User: The target is a DUF211 domain-containing protein from Lokiarchaeum sp., with this sequence: MRVKYLLDVLKPHSPSVDFVAHALMDVNGVDRVSVKLDELDQKTASLHINIAGSDISFEELTNKMEELNCAIHSIDEVSIGQDDTKTDF

The starting binder is a nanobody, with this sequence: QVQLVETGGGLVQTGGSLRLSCKASGRIFSILQMGWFRQAPGKERDFVAKIITIGGGTTYADSVKGRFTISRDNASNMVYLLMNNLKPEDTAVYYCAAANILYPPELEPSEVTYWGQGTQVTVSS

In silico complex, binder last:
Amino acid sequence: MRVKYLLDVLKPHSPSVDFVAHALMDVNGVDRVSVKLDELDQKTASLHINIAGSDISFEELTNKMEELNCAIHSIDEVSIGQDDTKTDF
Amino acid sequence: QVQLVETGGGLVQTGGSLRLSCKASGRIFSILQMGWFRQAPGKERDFVAKIITIGGGTTYADSVKGRFTISRDNASNMVYLLMNNLKPEDTAVYYCAAANILYPPELEPSEVTYWGQGTQVTVSS
């Protein structure tokens, strides 16, 4: 079953957005990630992160975010559907 | 609302060097990554190099690793591509690219938000 999450995430300036996005691709079941910058201040970046894949454990996502020093501020969207990536992001 | 202008292309002999420059202007706040693509005659646009605007991480195509260096000057909003040890197969139109979204593992042409007009690099034998 394909799952999509849209997360509002606070990230310190390190590690880079590229590193975070690739690390999220290593989470079991994840096969697509996108990142957009929402807001940047002196200490942190506010990011909108889409994560999609099959049978993704949300607990595993949160553990990965903690390893990256990222805080999930909110879950803005959760979508569950058939194995069809046409409606991904 | 973001404009990219390339300079620095030209004719150079095999083994030579060039530095390409790209000036970004406009509302550049939202740009997450900038980079270079190239297109040889009859070919698709191929990725060359990118740099992350916050934190400075860089990525290179295998064909240019060790020879090309991408860098960014935050103060001037300039991105540079230093090309050393140039080969005839490096001959192409080089395009500056900017994207406001990031999809791993690679930056694809379809994900680029803004393109420059391109600058010709010709490497003679």
């Amino acid at each position: 079953m394909r799952v999509k999450y849209l997360l509002d995430v606070l990230k310190p300036h390190s590690p880079s957005v590229d590193f975070v996005a690739h690390a999220l691709m290593d989470v079991n079941g994840v096969d697509r990630v996108s990142v957009k910058l929402d807001e940047l201040d002196q200490k942190t970046a506010s990011l909108h992160i889409n994560i999609a894949g099959s049978d993704i454990s949300f607990e595993e996502l949160t553990n990965k975010m903690e390893e990256l020093n990222c805080a999930i501020h909110s879950i803005d969207e959760v979508s569950i559907g058939q194995d069809d990536t046409k409606t991904d992001f | 609302q973001v404009q990219l202008v390339e300079t620095g292309g030209g004719l150079v002999q095999t083994g030579g060097s060039l530095r390409l420059s790209c000036k970004a202007s406009g509302r550049i706040f939202s740009i997450l990554q900038m980079g270079w693509f190239r297109q040889a005659p009859g070919k698709e646009r191929d990725f060359v190099a990118k740099i992350i605007t916050i934190g400075g991480g860089t990525t290179y195509a295998d064909s240019v690793k060790g020879r090309f260096t991408i860098s960014r000057d935050n103060a001037s909003n300039m991105v540079y591509l230093l090309m050393n040890n140039l080969k005839p197969e490096d001959t192409a139109v080089y395009y500056c690219a900017a994207a406001n979204i990031l999809y791993p593992p690679e930056l694809e042409p379809s994900e680029v938000t803004y393109w420059g007009q391109g600058t010709q690099v010709t490497v003679s034998s």

Where do they meet?

Advisor: The site spans a target helix, carrying Asp18, Ala21, His22 and Met25, and a strand running through Val33 to Leu40. The nanobody's CDR1 touches the strand, while CDR2 and CDR3 each reach both helix and strand. Numbering is sequential along each chain, without an antibody scheme.

All structures here, and all verdicts on whether binding rises, falls or holds, are computed rather than measured. Each candidate is compared with the parent, the best design so far.

User: What happens with Gly55 to Ser, at a CDR2 position with no steady target contact?

Advisor: Predicted affinity decreases, and the candidate has no reliable placement on the target. Lost contacts cannot explain this, but the loop may need a backbone shape that glycine adopts most easily.

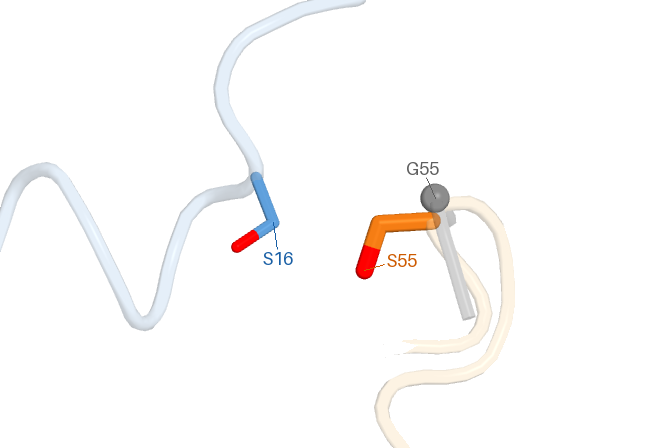
Gly55 to Ser is overlaid on the parent's pose near target Ser16, with the old residue gray, the new orange and the target blue. These views use one predicted model apiece and draw its polar contacts as dashes; only those that persist from model to model count as bonds in the text.

User: The binder's Ile54 rests against target Leu37 and Leu40. How does Ile54 to Leu fare?

Advisor: It draws about level in the prediction, so the parent stays. Leucine keeps the Leu40 contact but loses Leu37. A similarly sized hydrophobic residue seems to serve here, at least in this parent.

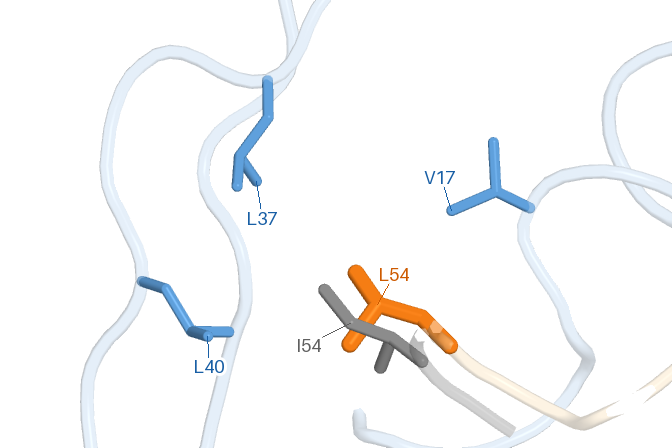
Ile54 to Leu is shown with target Val17, Leu37 and Leu40.

User: In CDR3, Leu102 touches target Asp18 and makes a backbone hydrogen bond with Val35. What about Leu102 to Ile?

Advisor: Predicted affinity increases, and this becomes the parent. Ile102 keeps both interactions and adds target Val17. The binder's Ile54 also gains contacts with target Val17 and Ala45, plus a backbone hydrogen bond to Val17. Isoleucine branches at its beta carbon, next to the backbone, which may suit pairing with a strand and let CDR2 settle closer.

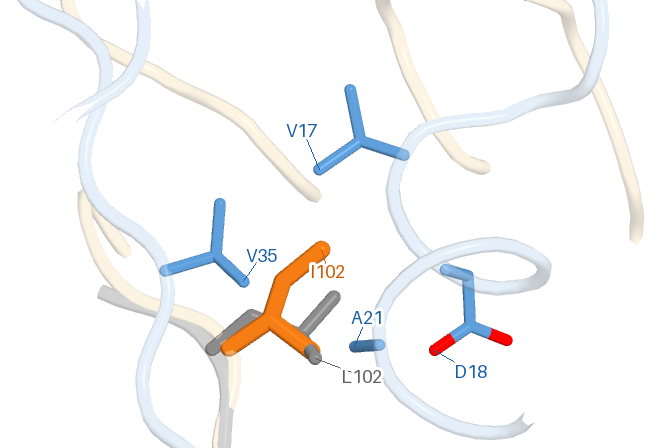
Leu102 to Ile is shown with target Val17, Asp18, Ala21 and Val35.

User: Ile52 in CDR2 lies against target Asp18. What does Ile52 to Leu do?

Advisor: This candidate comes out far behind in the prediction, with no dependable binding pose. The two residues are isomers, so shape probably matters: leucine carries its branch farther from the backbone.

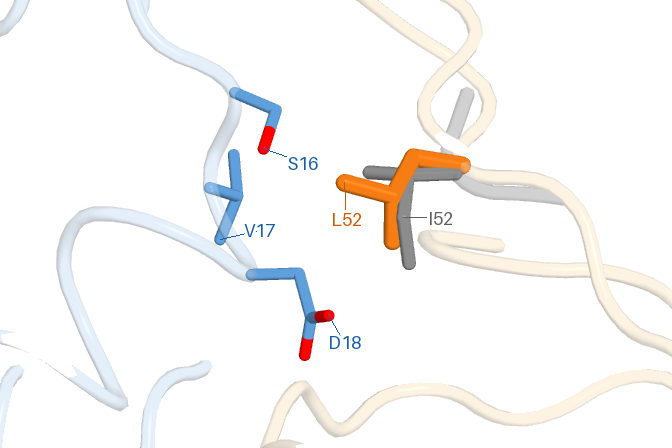
Ile52 to Leu is overlaid on the parent's pose beside target Ser16, Val17 and Asp18.

User: And Gly56 to Ile, where the binder's glycine just grazes target Ser16?

Advisor: Predicted affinity decreases sharply, and the docking becomes uncertain. A bulky side chain could crowd the target or restrict the bend of CDR2.

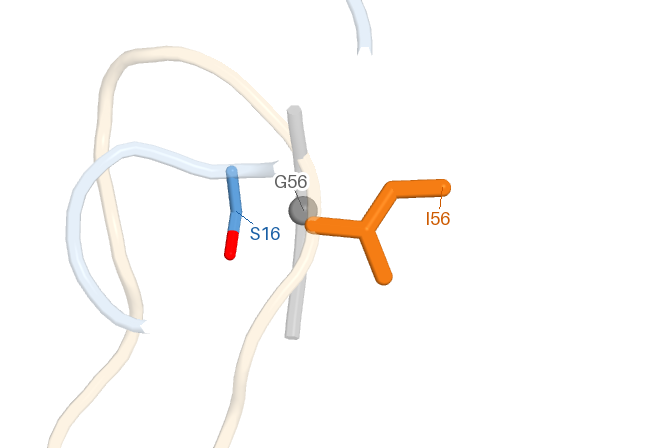
Gly56 to Ile is shown with target Ser16.

User: Phe29 in CDR1 has only a glancing contact with target Leu37. How does Phe29 to Trp compare?

Advisor: It falls well behind in the prediction, without a trustworthy pose. So light a contact explains little, though the larger ring may not fit between CDR1 and the strand.

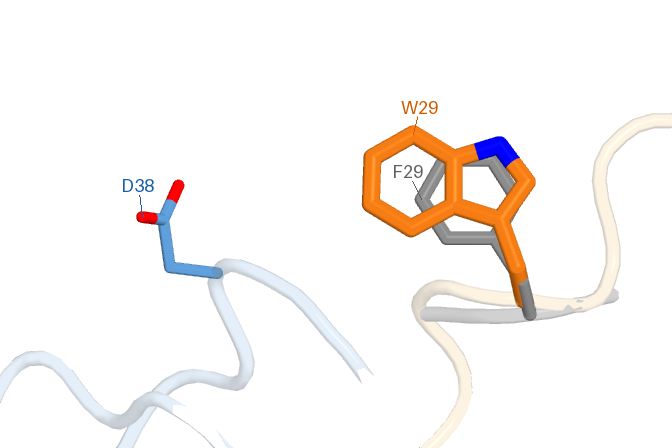
Phe29 to Trp is shown with target Asp38.

User: Take Ile52 to Arg together with Pro104 to Ser. Ile52 meets target Asp18, and Pro104 in CDR3 nestles against Ala21, His22, Met25 and Val33.

Advisor: The pair brings a large decrease in predicted affinity, and no convincing complex emerges. Arginine could in principle pair with Asp18, but may be too long for this spot, while serine gives up proline's rigid, nonpolar ring. Their effects cannot be separated.

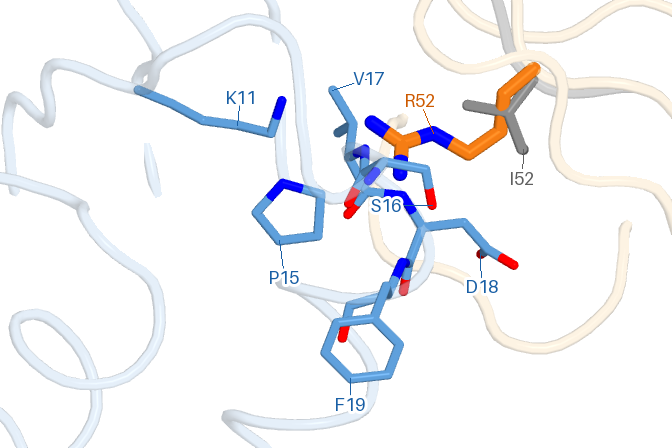
Ile52 to Arg is overlaid on the parent's pose near target residues including Ser16, Val17 and Asp18.

User: What about Ile52 to Val, at that same contact with target Asp18?

Advisor: Predicted affinity is essentially unchanged, and the parent is retained. Val52 still touches Asp18, although the binder's Ile102 no longer does. Valine shares isoleucine's beta branch, which may be why it is tolerated where leucine is not.

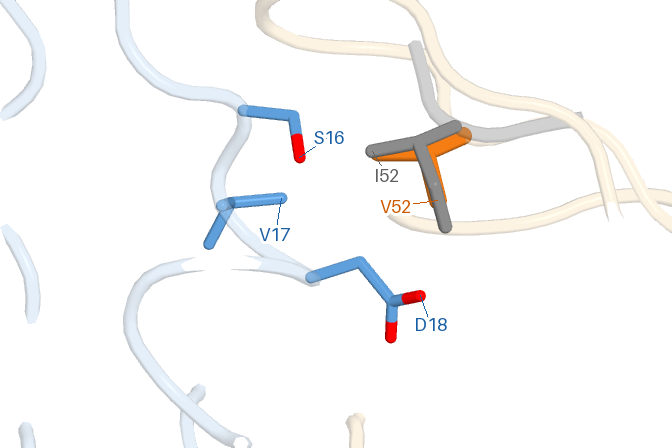
Ile52 to Val is shown with target Ser16, Val17 and Asp18.

User: Asn100 in CDR3 brushes target Val35, Lys36 and Leu37. What follows from Asn100 to Arg?

Advisor: The prediction puts it far behind and leaves its position on the target unresolved. A long, positive side chain may be crowded here, or repelled by Lys36.

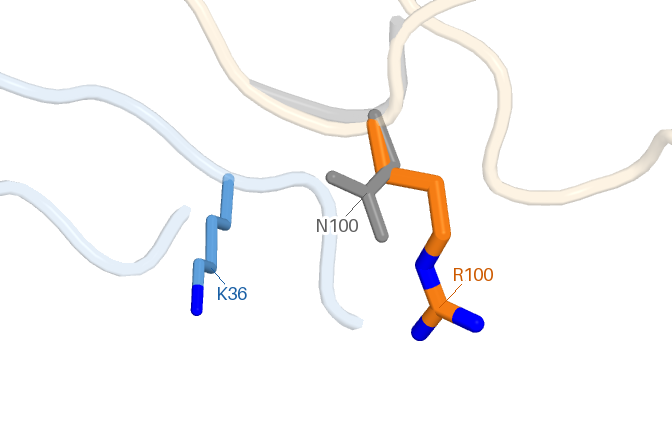
Asn100 to Arg is shown with target Lys36.

User: In the current parent, Gly55 makes a backbone hydrogen bond with target His13. How does Gly55 to Leu do?

Advisor: There is a steep decrease in predicted affinity, with no settled pose. Since both small, polar serine and larger, nonpolar leucine lose ground here, the position probably depends on glycine's flexibility or lack of a side chain.

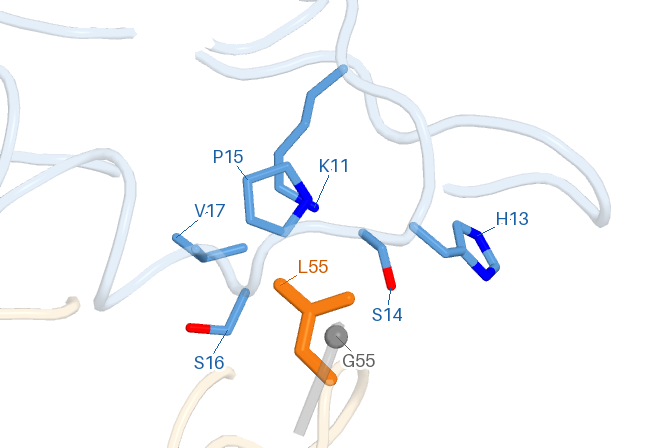
Gly55 to Leu is overlaid on the parent's pose near target Lys11 and His13 through Val17.

User: Ile102 touches target Val17 and Asp18 and pairs its backbone with Val35. What about Ile102 to Phe?

Advisor: Phenylalanine comes out far behind in the prediction, and the complex cannot be modelled with confidence. The space between helix and strand seems to accept leucine, prefer isoleucine and lack room for an aromatic ring.

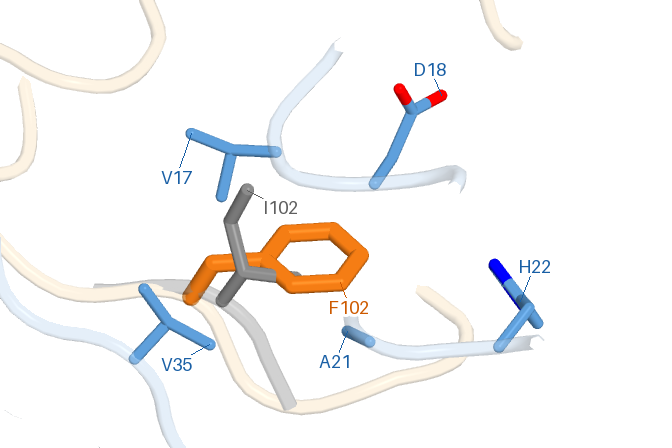
Ile102 to Phe is shown with target Val17, Asp18, Ala21, His22 and Val35.

User: Consider Leu32 to Arg with Pro104 to Gly. Leu32 in CDR1 lies along target Val35, Lys36 and Leu37, and Pro104 meets Ala21, His22, Met25 and Val33.

Advisor: Together they decrease predicted affinity greatly, leaving no credible pose. Arginine brings charge to a largely nonpolar contact near Lys36, and glycine removes the ring that lies against the helix. Either or both could be responsible.

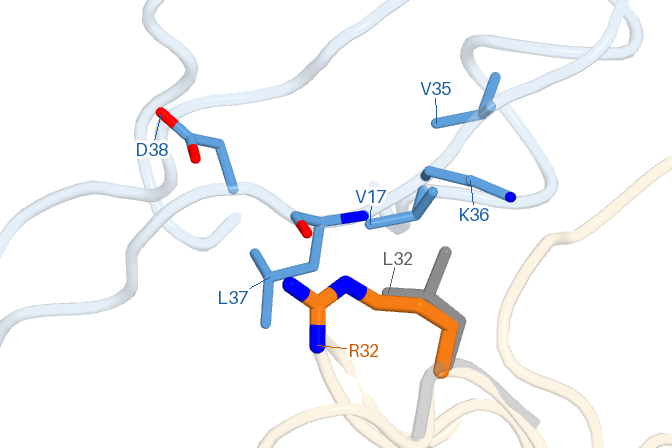
Leu32 to Arg is overlaid on the parent's pose near target Val17 and Val35 through Asp38.

User: How about Lys50 to Gly with Ile54 to Leu? Lys50 in CDR2 forms a salt bridge with target Asp18. Ile54 touches Val17, Leu37, Leu40 and Ala45, and hydrogen-bonds to Val17 through the backbone.

Advisor: This candidate trails by a wide margin in the prediction, and its docking is unreliable. Losing the salt bridge is a plausible cause, since Ile54 to Leu alone is about neutral in the starting design. However, Ile54 has more contacts in this parent, so leucine could now carry a cost too.

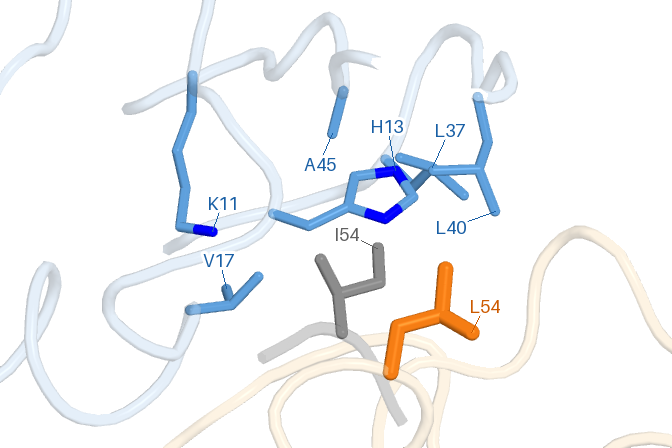
Ile54 to Leu is overlaid on the parent's pose near target residues including Val17, Leu37, Leu40 and Ala45.

User: What does Ile52 to Phe do at the contact with target Asp18?

Advisor: Predicted affinity decreases markedly, and no clear binding arrangement appears. The ring is probably too bulky, and like leucine it lacks the beta branch.

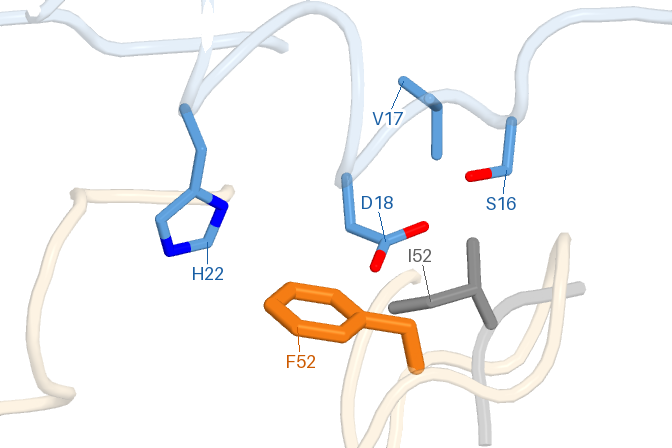
Ile52 to Phe is shown with target Ser16, Val17, Asp18 and His22.

User: The backbone of Pro105 in CDR3 hydrogen-bonds to target His22. What about Pro105 to Gly?

Advisor: It ends up far behind in the prediction, with the pose in doubt. Glycine could make the same backbone bond, so proline's likely contribution is stiffness that holds the loop in position.

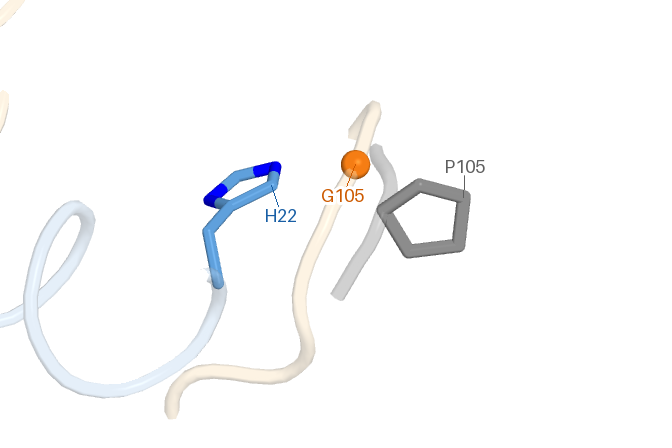
Pro105 to Gly is shown with target His22.

User: Glu108 in CDR3 has no steady contact with the target. How does Glu108 to Arg fare?

Advisor: It comes out ahead in the prediction and becomes the parent. Arg108 makes no lasting target contact either, so contacts do not explain the gain. The charge reversal might affect loop shape or longer-range electrostatics.

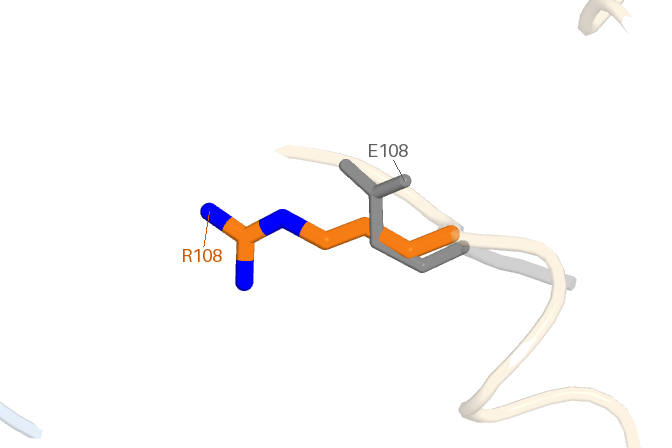
Glu108 to Arg is shown, with no target residue close enough to be drawn.

User: And Ile52 to Ser, in place of the isoleucine against target Asp18?

Advisor: A large decrease in predicted affinity follows, with no well-defined pose. Serine is small, so excess bulk cannot be the only problem at this position. The pattern suggests a need for a compact, nonpolar, beta-branched side chain.

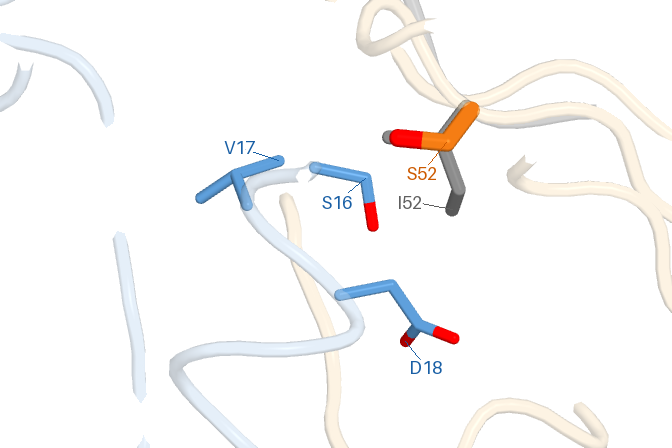
Ile52 to Ser is overlaid on the parent's pose beside target Ser16, Val17 and Asp18.

User: What about Ile101 to Val with Thr113 to Asp, both in CDR3? Ile101 sits against target Ser34 and Lys36, while Thr113 has no consistent target contact.

Advisor: Predicted affinity increases, and both substitutions are carried forward. Val101 keeps the same partners, and Asp113 likewise makes no steady contact. The contacts offer no explanation, and neither substitution can be credited alone.

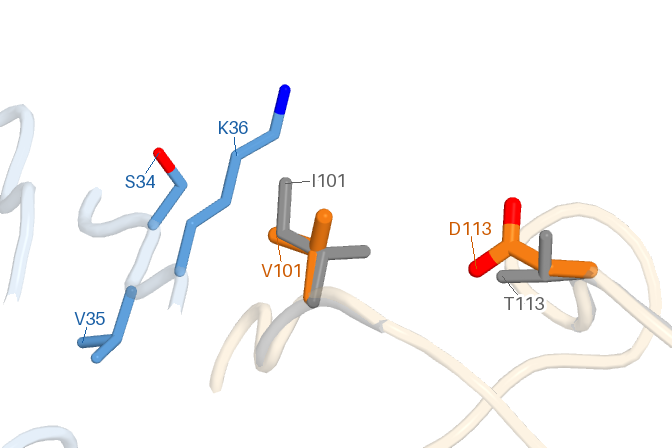
Ile101 to Val and Thr113 to Asp are shown with target Ser34, Val35 and Lys36.

User: Which design is best overall?

Advisor: That last candidate, which combines Ile101 to Val, Leu102 to Ile, Glu108 to Arg and Thr113 to Asp. It comes out far ahead of the start in the prediction, though its modelled interface is only moderately confident.

Its sequence is: QVQLVETGGGLVQTGGSLRLSCKASGRIFSILQMGWFRQAPGKERDFVAKIITIGGGTTYADSVKGRFTISRDNASNMVYLLMNNLKPEDTAVYYCAAANVIYPPELRPSEVDYWGQGTQVTVSS

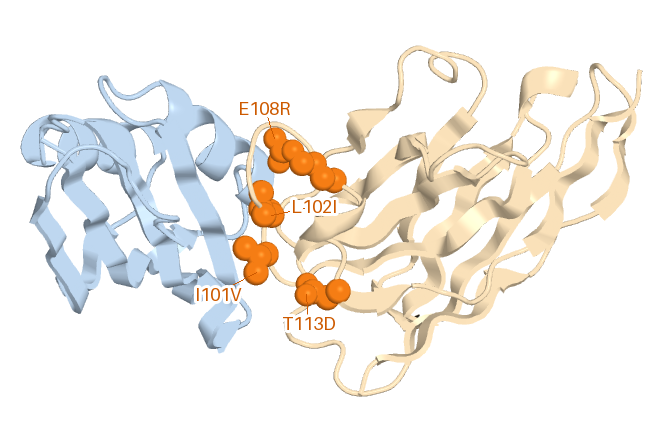
The whole final complex shows the target in pale blue and the binder in pale orange, with side chains that differ from the start as orange spheres.

User: What does this target want from a binder?

Advisor: The predictions favor compact hydrophobic side chains on precisely shaped loops. In CDR3, they prefer Ile102, which touches target Val17 and Asp18 and pairs its backbone with Val35. Pro104 covers target Ala21, His22, Met25 and Val33, while rigid Pro105 bonds to His22. Val101 and Tyr103 flank target Ser34, and Tyr103, never varied, also reaches Phe89.

In CDR2, the predictions favor isoleucine or valine at 52, and glycines at 55 and 56, whose backbones bond to target His13 and Ser16. Hydrophobic Ile54 lies among target His13, Val17, Leu37, Leu40 and Ala45, and positive Lys50 pairs with Asp18.

In CDR1, Leu32 follows target Val35 to Leu37, and Phe29 lies along Leu37 to Leu40 in the final model. Leu32, Lys50 and Pro104 look worth keeping, though each is changed only in a pair. Arg108 is favored for reasons the contacts do not reveal, and Val101 and Asp113 are supported only together.

The predictions argue against larger aromatic rings at binder positions 29, 52 and 102, leucine or serine at 52, arginine at 100, side chains on the two CDR2 glycines, and glycine in place of Pro105.